The target was a DNA methylase.

Target sequence: MTGRVLDLFSCAGGAAMGYHYAGFAVDGCDIAERPRYPFAYHRGDALEYLAHLITTGAIERYSLVHASPPCQAGCALTVGTNASQGWGGIHTDLVAATRTLLDATGLPYVIEQPNGRARIRKDLSLCGEMFGLGVLRHRNFELGRWATAQPPHPRHRGYVRGHRHGVRRDGPYVAAYGNGGGKATVPEMQHAMGITWTDVREELTEAIPPAYTRFIGNAFLTARQEVFA

Starting nanobody, numbered sequentially along the chain: EVQLVESGGGLVQPGGSLRLSCAASGFLLKVLSMSWVRQAPGKGLEWIGTIGLLDITKYNPSLKSLVTISRDNSKNTLYLQMNSLRAEDTATYYCAASFGIIPSSDLDGLDYWGQGTTVTVSS

Nothing was tested at the bench, and all structures and effects on binding are computed predictions.

The first trial put leucine in place of Pro103 in the binder's CDR3, and predicted affinity was lower. The proline had made no lasting contact with the target, and the variant could not be placed reliably, so contacts did not explain the loss. Proline restricts the backbone and may have helped shape the loop. It was kept.

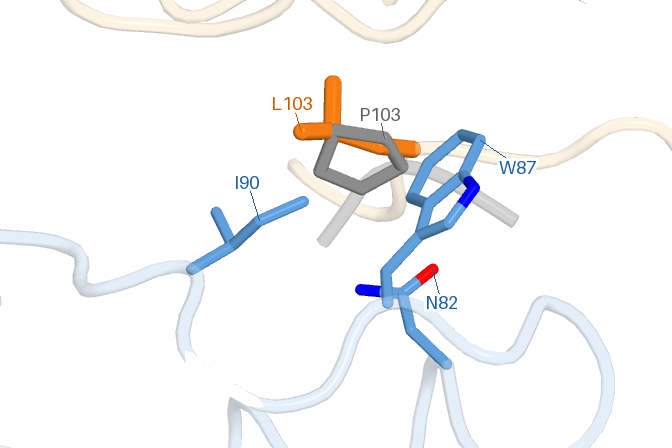
Leucine in place of binder Pro103, with the old side chain in gray, the new one in orange, and target Asn82, Trp87 and Ile90 in blue. In every panel, a dashed line is a polar contact in that particular model; some don't hold up in repeat predictions, and the text doesn't count them.

With serine in place of Phe99, also in CDR3, the design came out behind in the prediction. The phenylalanine had rested against Glu48, Ala51, His52 and Thr55 on a target helix, whereas the serine variant had no dependable binding position. A small polar side chain probably could not cover that surface as the ring had. Phe99 stayed.

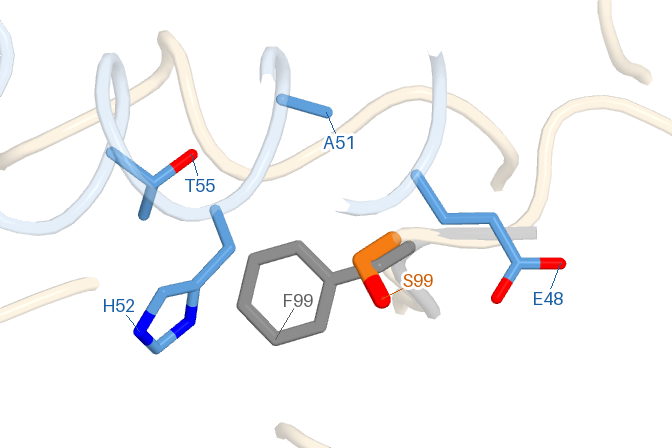
Serine in place of binder Phe99, overlaid on the earlier design's pose beside target Glu48, Ala51, His52 and Thr55.

The next trial combined isoleucine in place of Leu32 in CDR1 with arginine in place of Ile56 in CDR2, and the modelled interaction got weaker. Leu32 had only grazed target Ala51 and Thr55, as Ile56 had target Ile90 and Thr92. The variant's placement was uncertain, and the loss could not be assigned to either change alone. Both were dropped.

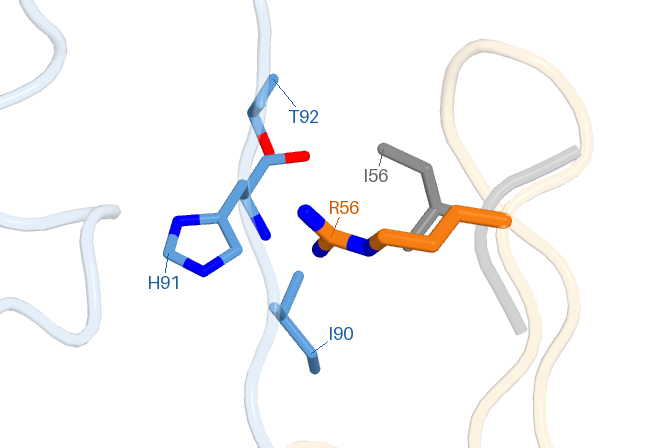
Arginine in place of binder Ile56, overlaid on the earlier design's pose near target Ile90, His91 and Thr92.

Arginine in place of Gly100 in CDR3 was predicted to be helpful. Like the glycine, it only brushed target Glu48, but elsewhere binder Leu54 gained contact with target Ala97, and binder Ile101 with Glu48. Attraction to the acidic Glu48 may have contributed, as may a stiffer loop once the glycine was gone. This variant became the best design so far.

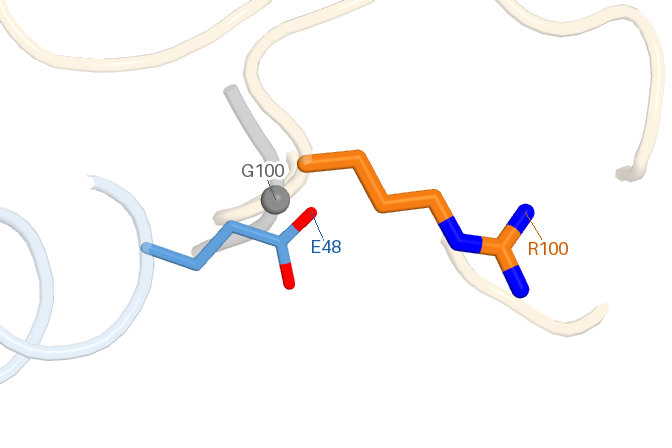
Arginine in place of binder Gly100, shown with target Glu48.

Tyrosine in place of the neighbouring Ile101 came next, and predicted affinity was higher. The isoleucine had lain against target Leu47 and Glu48. Tyrosine kept those contacts, reached target Asp45, Ile90 and Leu94, and formed a hydrogen bond to Asp45. The ring plausibly fitted this largely hydrophobic patch with its acidic edge better than isoleucine had. Tyr101 was carried forward with Arg100.

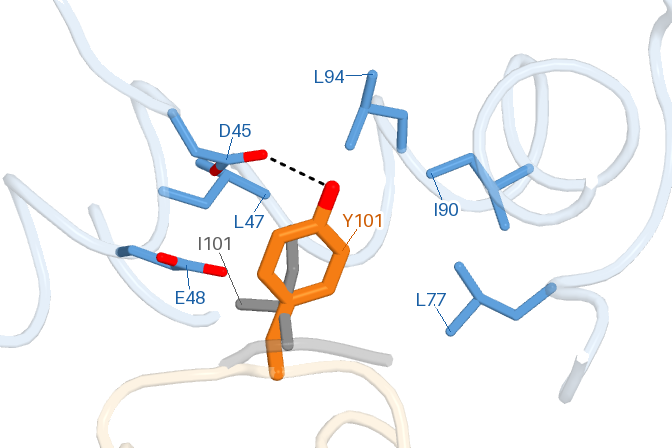
Tyrosine in place of binder Ile101, among target Asp45, Leu47, Glu48, Leu77, Ile90 and Leu94.

Tryptophan in place of Tyr112, at the end of CDR3, had a strongly negative predicted effect. The tyrosine had just skimmed target Thr55, and tryptophan sat more fully against it, so the contacts did not account for the loss. The larger ring may have disturbed nearby parts of the binder. Tyr112 was retained.

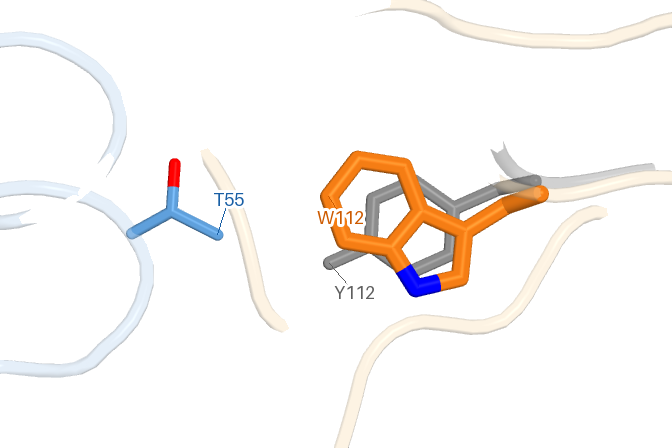
Tryptophan in place of binder Tyr112, beside target Thr55.

With phenylalanine in place of Val31 in CDR1, the modelled interaction got much weaker. Valine had made a hydrophobic contact with Leu101 in a target helix, and no trustworthy arrangement emerged for the variant. Since phenylalanine is also hydrophobic, its bulk or shape was the likelier problem. The valine stayed.

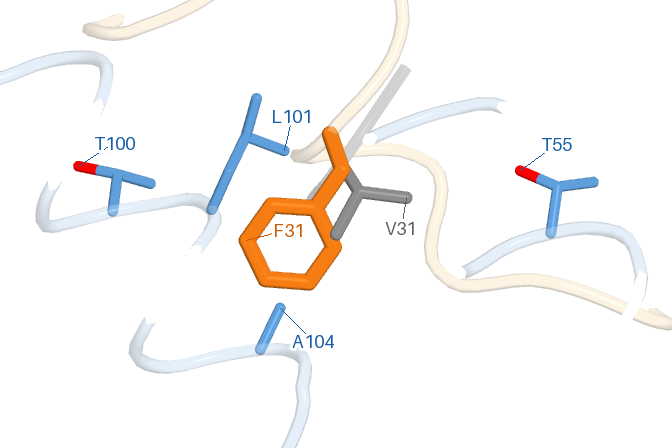
Phenylalanine in place of binder Val31, with target Thr55, Thr100, Leu101 and Ala104.

Lysine in place of Leu54 in CDR2 was predicted to be very harmful. The leucine had covered target Ala96 and Ala97, while the lysine variant could not be positioned with confidence. Those alanines offer a nonpolar stretch of helix, which probably did little to compensate for burying a charge. The change was discarded.

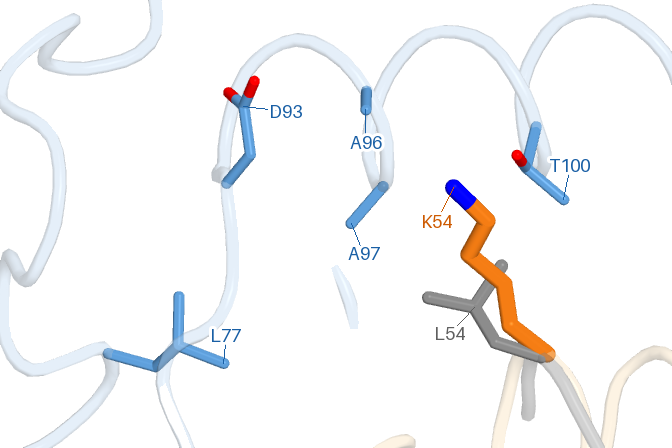
Lysine in place of binder Leu54, with target Leu77, Asp93, Ala96, Ala97 and Thr100.

A trial of lysine in place of binder Phe99 came out far behind in the prediction. In the best design so far, the ring lay on target Ala51, His52 and Thr55; with lysine, the geometry of the complex was unclear. As with serine, the loss of a broad nonpolar face was a likely cause, and a positive charge near target Glu48 apparently did not make up for it. Phe99 remained.

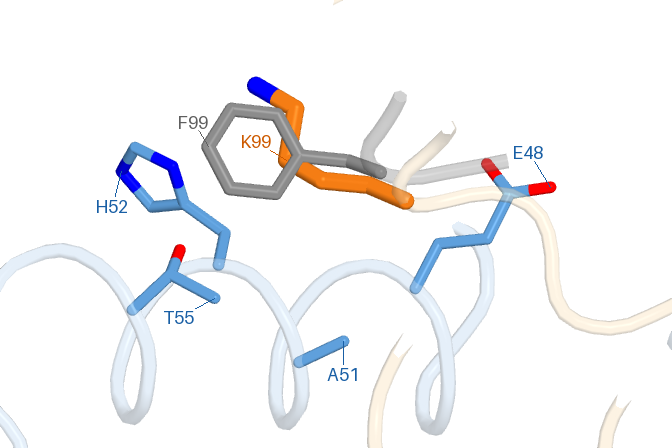
Lysine in place of binder Phe99, next to target Glu48, Ala51, His52 and Thr55.

Histidine in place of Val31 and lysine in place of Tyr112 were then introduced into the binder together, and predicted affinity was much lower. Val31 had leaned on target Leu101, and Tyr112 had lightly touched target Thr55. The variant gave no reliable contacts to compare. Both positions had already proved sensitive to other changes, but their shares here could not be separated. Neither change was kept.

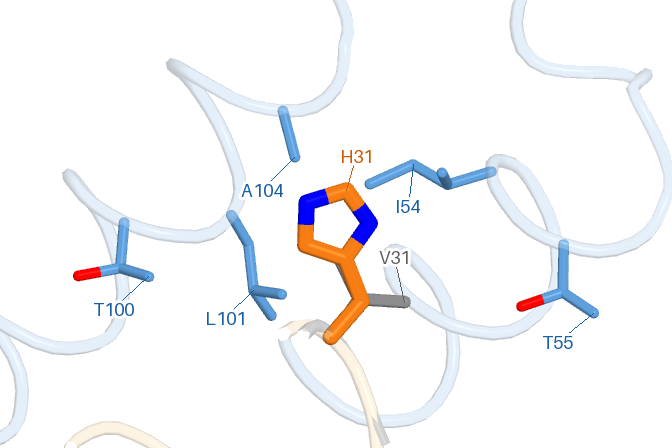
Histidine in place of binder Val31, overlaid on the earlier design's pose with target Ile54, Thr55, Thr100, Leu101 and Ala104.

Leucine in place of binder Tyr101 was predicted to be harmless, leaving the design about level. Leucine held on to target Leu47 and Glu48 and added Ala51, but gave up Ile90, Leu94 and Asp45, including the hydrogen bond. That bond therefore seemed dispensable. Tyrosine's earlier advantage may have owed more to shape, since neither it nor leucine branches as close to the backbone as isoleucine does. The best design so far kept Tyr101.

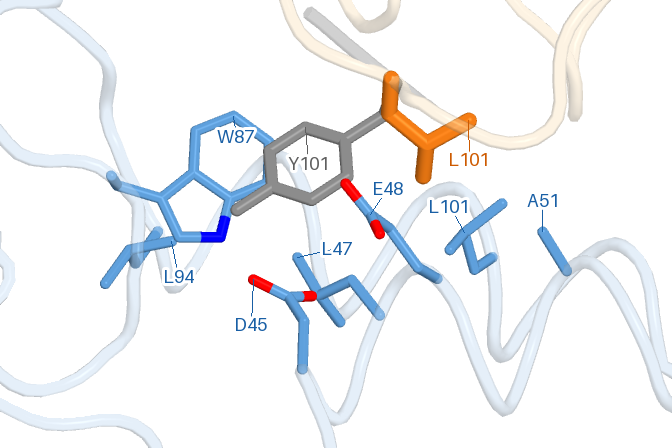
Leucine in place of binder Tyr101, among target Asp45, Leu47, Glu48, Ala51 and Leu94.

Alanine in place of Gly52 in CDR2, together with alanine in place of Asp111 in CDR3, had a positive predicted effect. Neither position touched the target consistently before or after, so contacts offered no explanation. An indirect effect on loop shape or charge was possible, though neither change was tried alone. Both joined the best design so far.

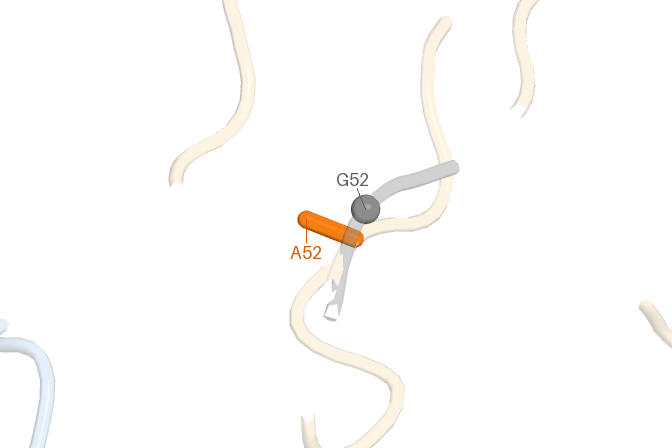
Alanine in place of binder Gly52, with no target residue near enough to be drawn.

Proline in place of binder Phe99 made the modelled interaction much weaker. Where the aromatic ring had pressed against target Glu48, Ala51, His52 and Thr55, proline only grazed Glu48, Ala51 and His52. It presumably lacked the reach to cover the helix and may also have bent CDR3. The phenylalanine was kept.

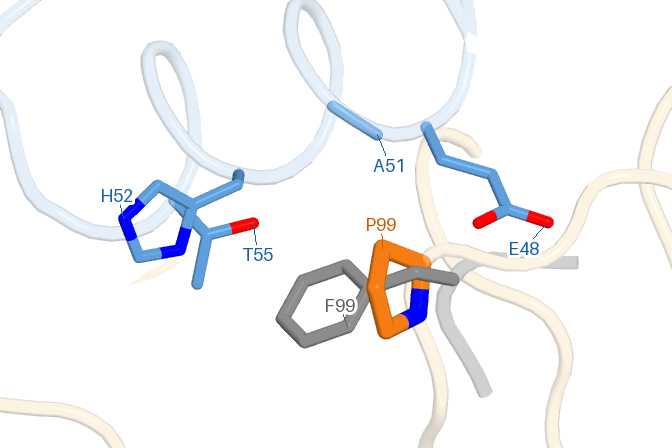
Proline in place of binder Phe99, facing target Glu48, Ala51, His52 and Thr55.

With histidine in place of Leu53 and threonine in place of Lys58, both in CDR2, the design fell far behind in the prediction. Leu53 had spanned target Ala97, Thr100 and Leu101, and histidine kept only Thr100 and Leu101. Threonine met target Trp87 as the lysine had, and binder Val31 gained contact with target Ala51. A poorer fit of the more polar histidine against the helix was plausible, but the threonine could also have been responsible. Both changes were left out.

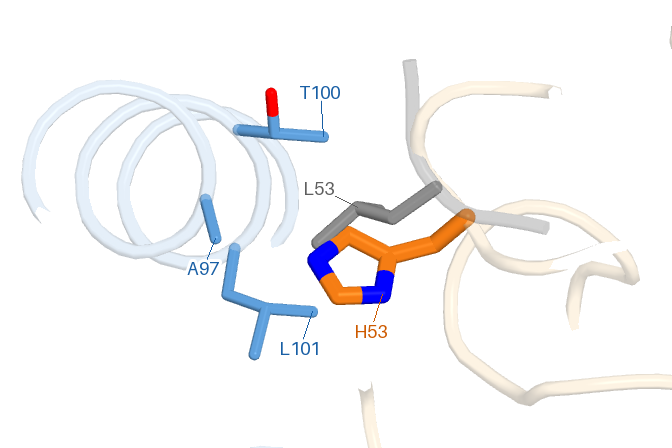
Histidine in place of binder Leu53, beside target Ala97, Thr100 and Leu101.

The best design overall differed from the start by Ala52, Arg100, Tyr101 and Ala111. It came out far ahead of the starting nanobody in the prediction, and its interface was modelled with moderate confidence.

Final sequence: EVQLVESGGGLVQPGGSLRLSCAASGFLLKVLSMSWVRQAPGKGLEWIGTIALLDITKYNPSLKSLVTISRDNSKNTLYLQMNSLRAEDTATYYCAASFRYIPSSDLDGLAYWGQGTTVTVSS

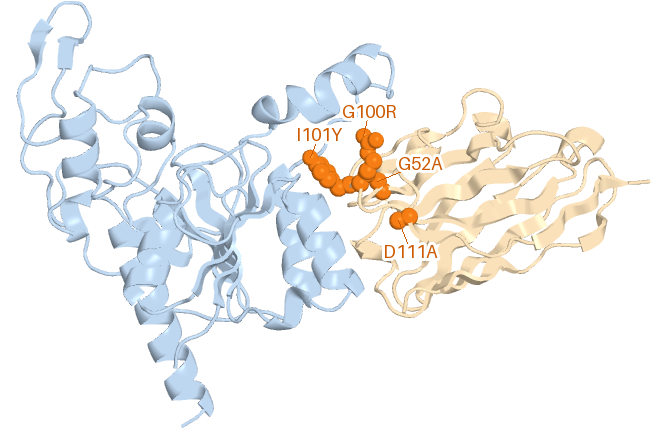
The whole final complex, with the target in pale blue, the binder in pale orange, and side chains that differ from the start as orange spheres.

Against this target, the predictions favored a mostly hydrophobic binder surface laid across the helices. In CDR3, that meant phenylalanine at 99 over target Glu48, Ala51, His52 and Thr55, and tyrosine or leucine at 101 against target Leu47 and Glu48. They also favored a compact valine at binder position 31 against target Leu101, and leucine at 54 on target Ala96 and Ala97. Binder Leu53 probably belonged in this group, though it was never changed alone. Around these, binder Phe27 and Tyr112 met target Thr55, while binder Ile56 reached target Ile90, binder Ile102 target Val79, and binder Lys58 and Pro103 target Trp87.

Arginine at binder position 100 and the pair of alanines at 52 and 111 were favored despite little or no direct contact. The predictions argued against serine, lysine or proline at 99, lysine at 54, larger side chains at 31 and 112, and leucine in place of Pro103.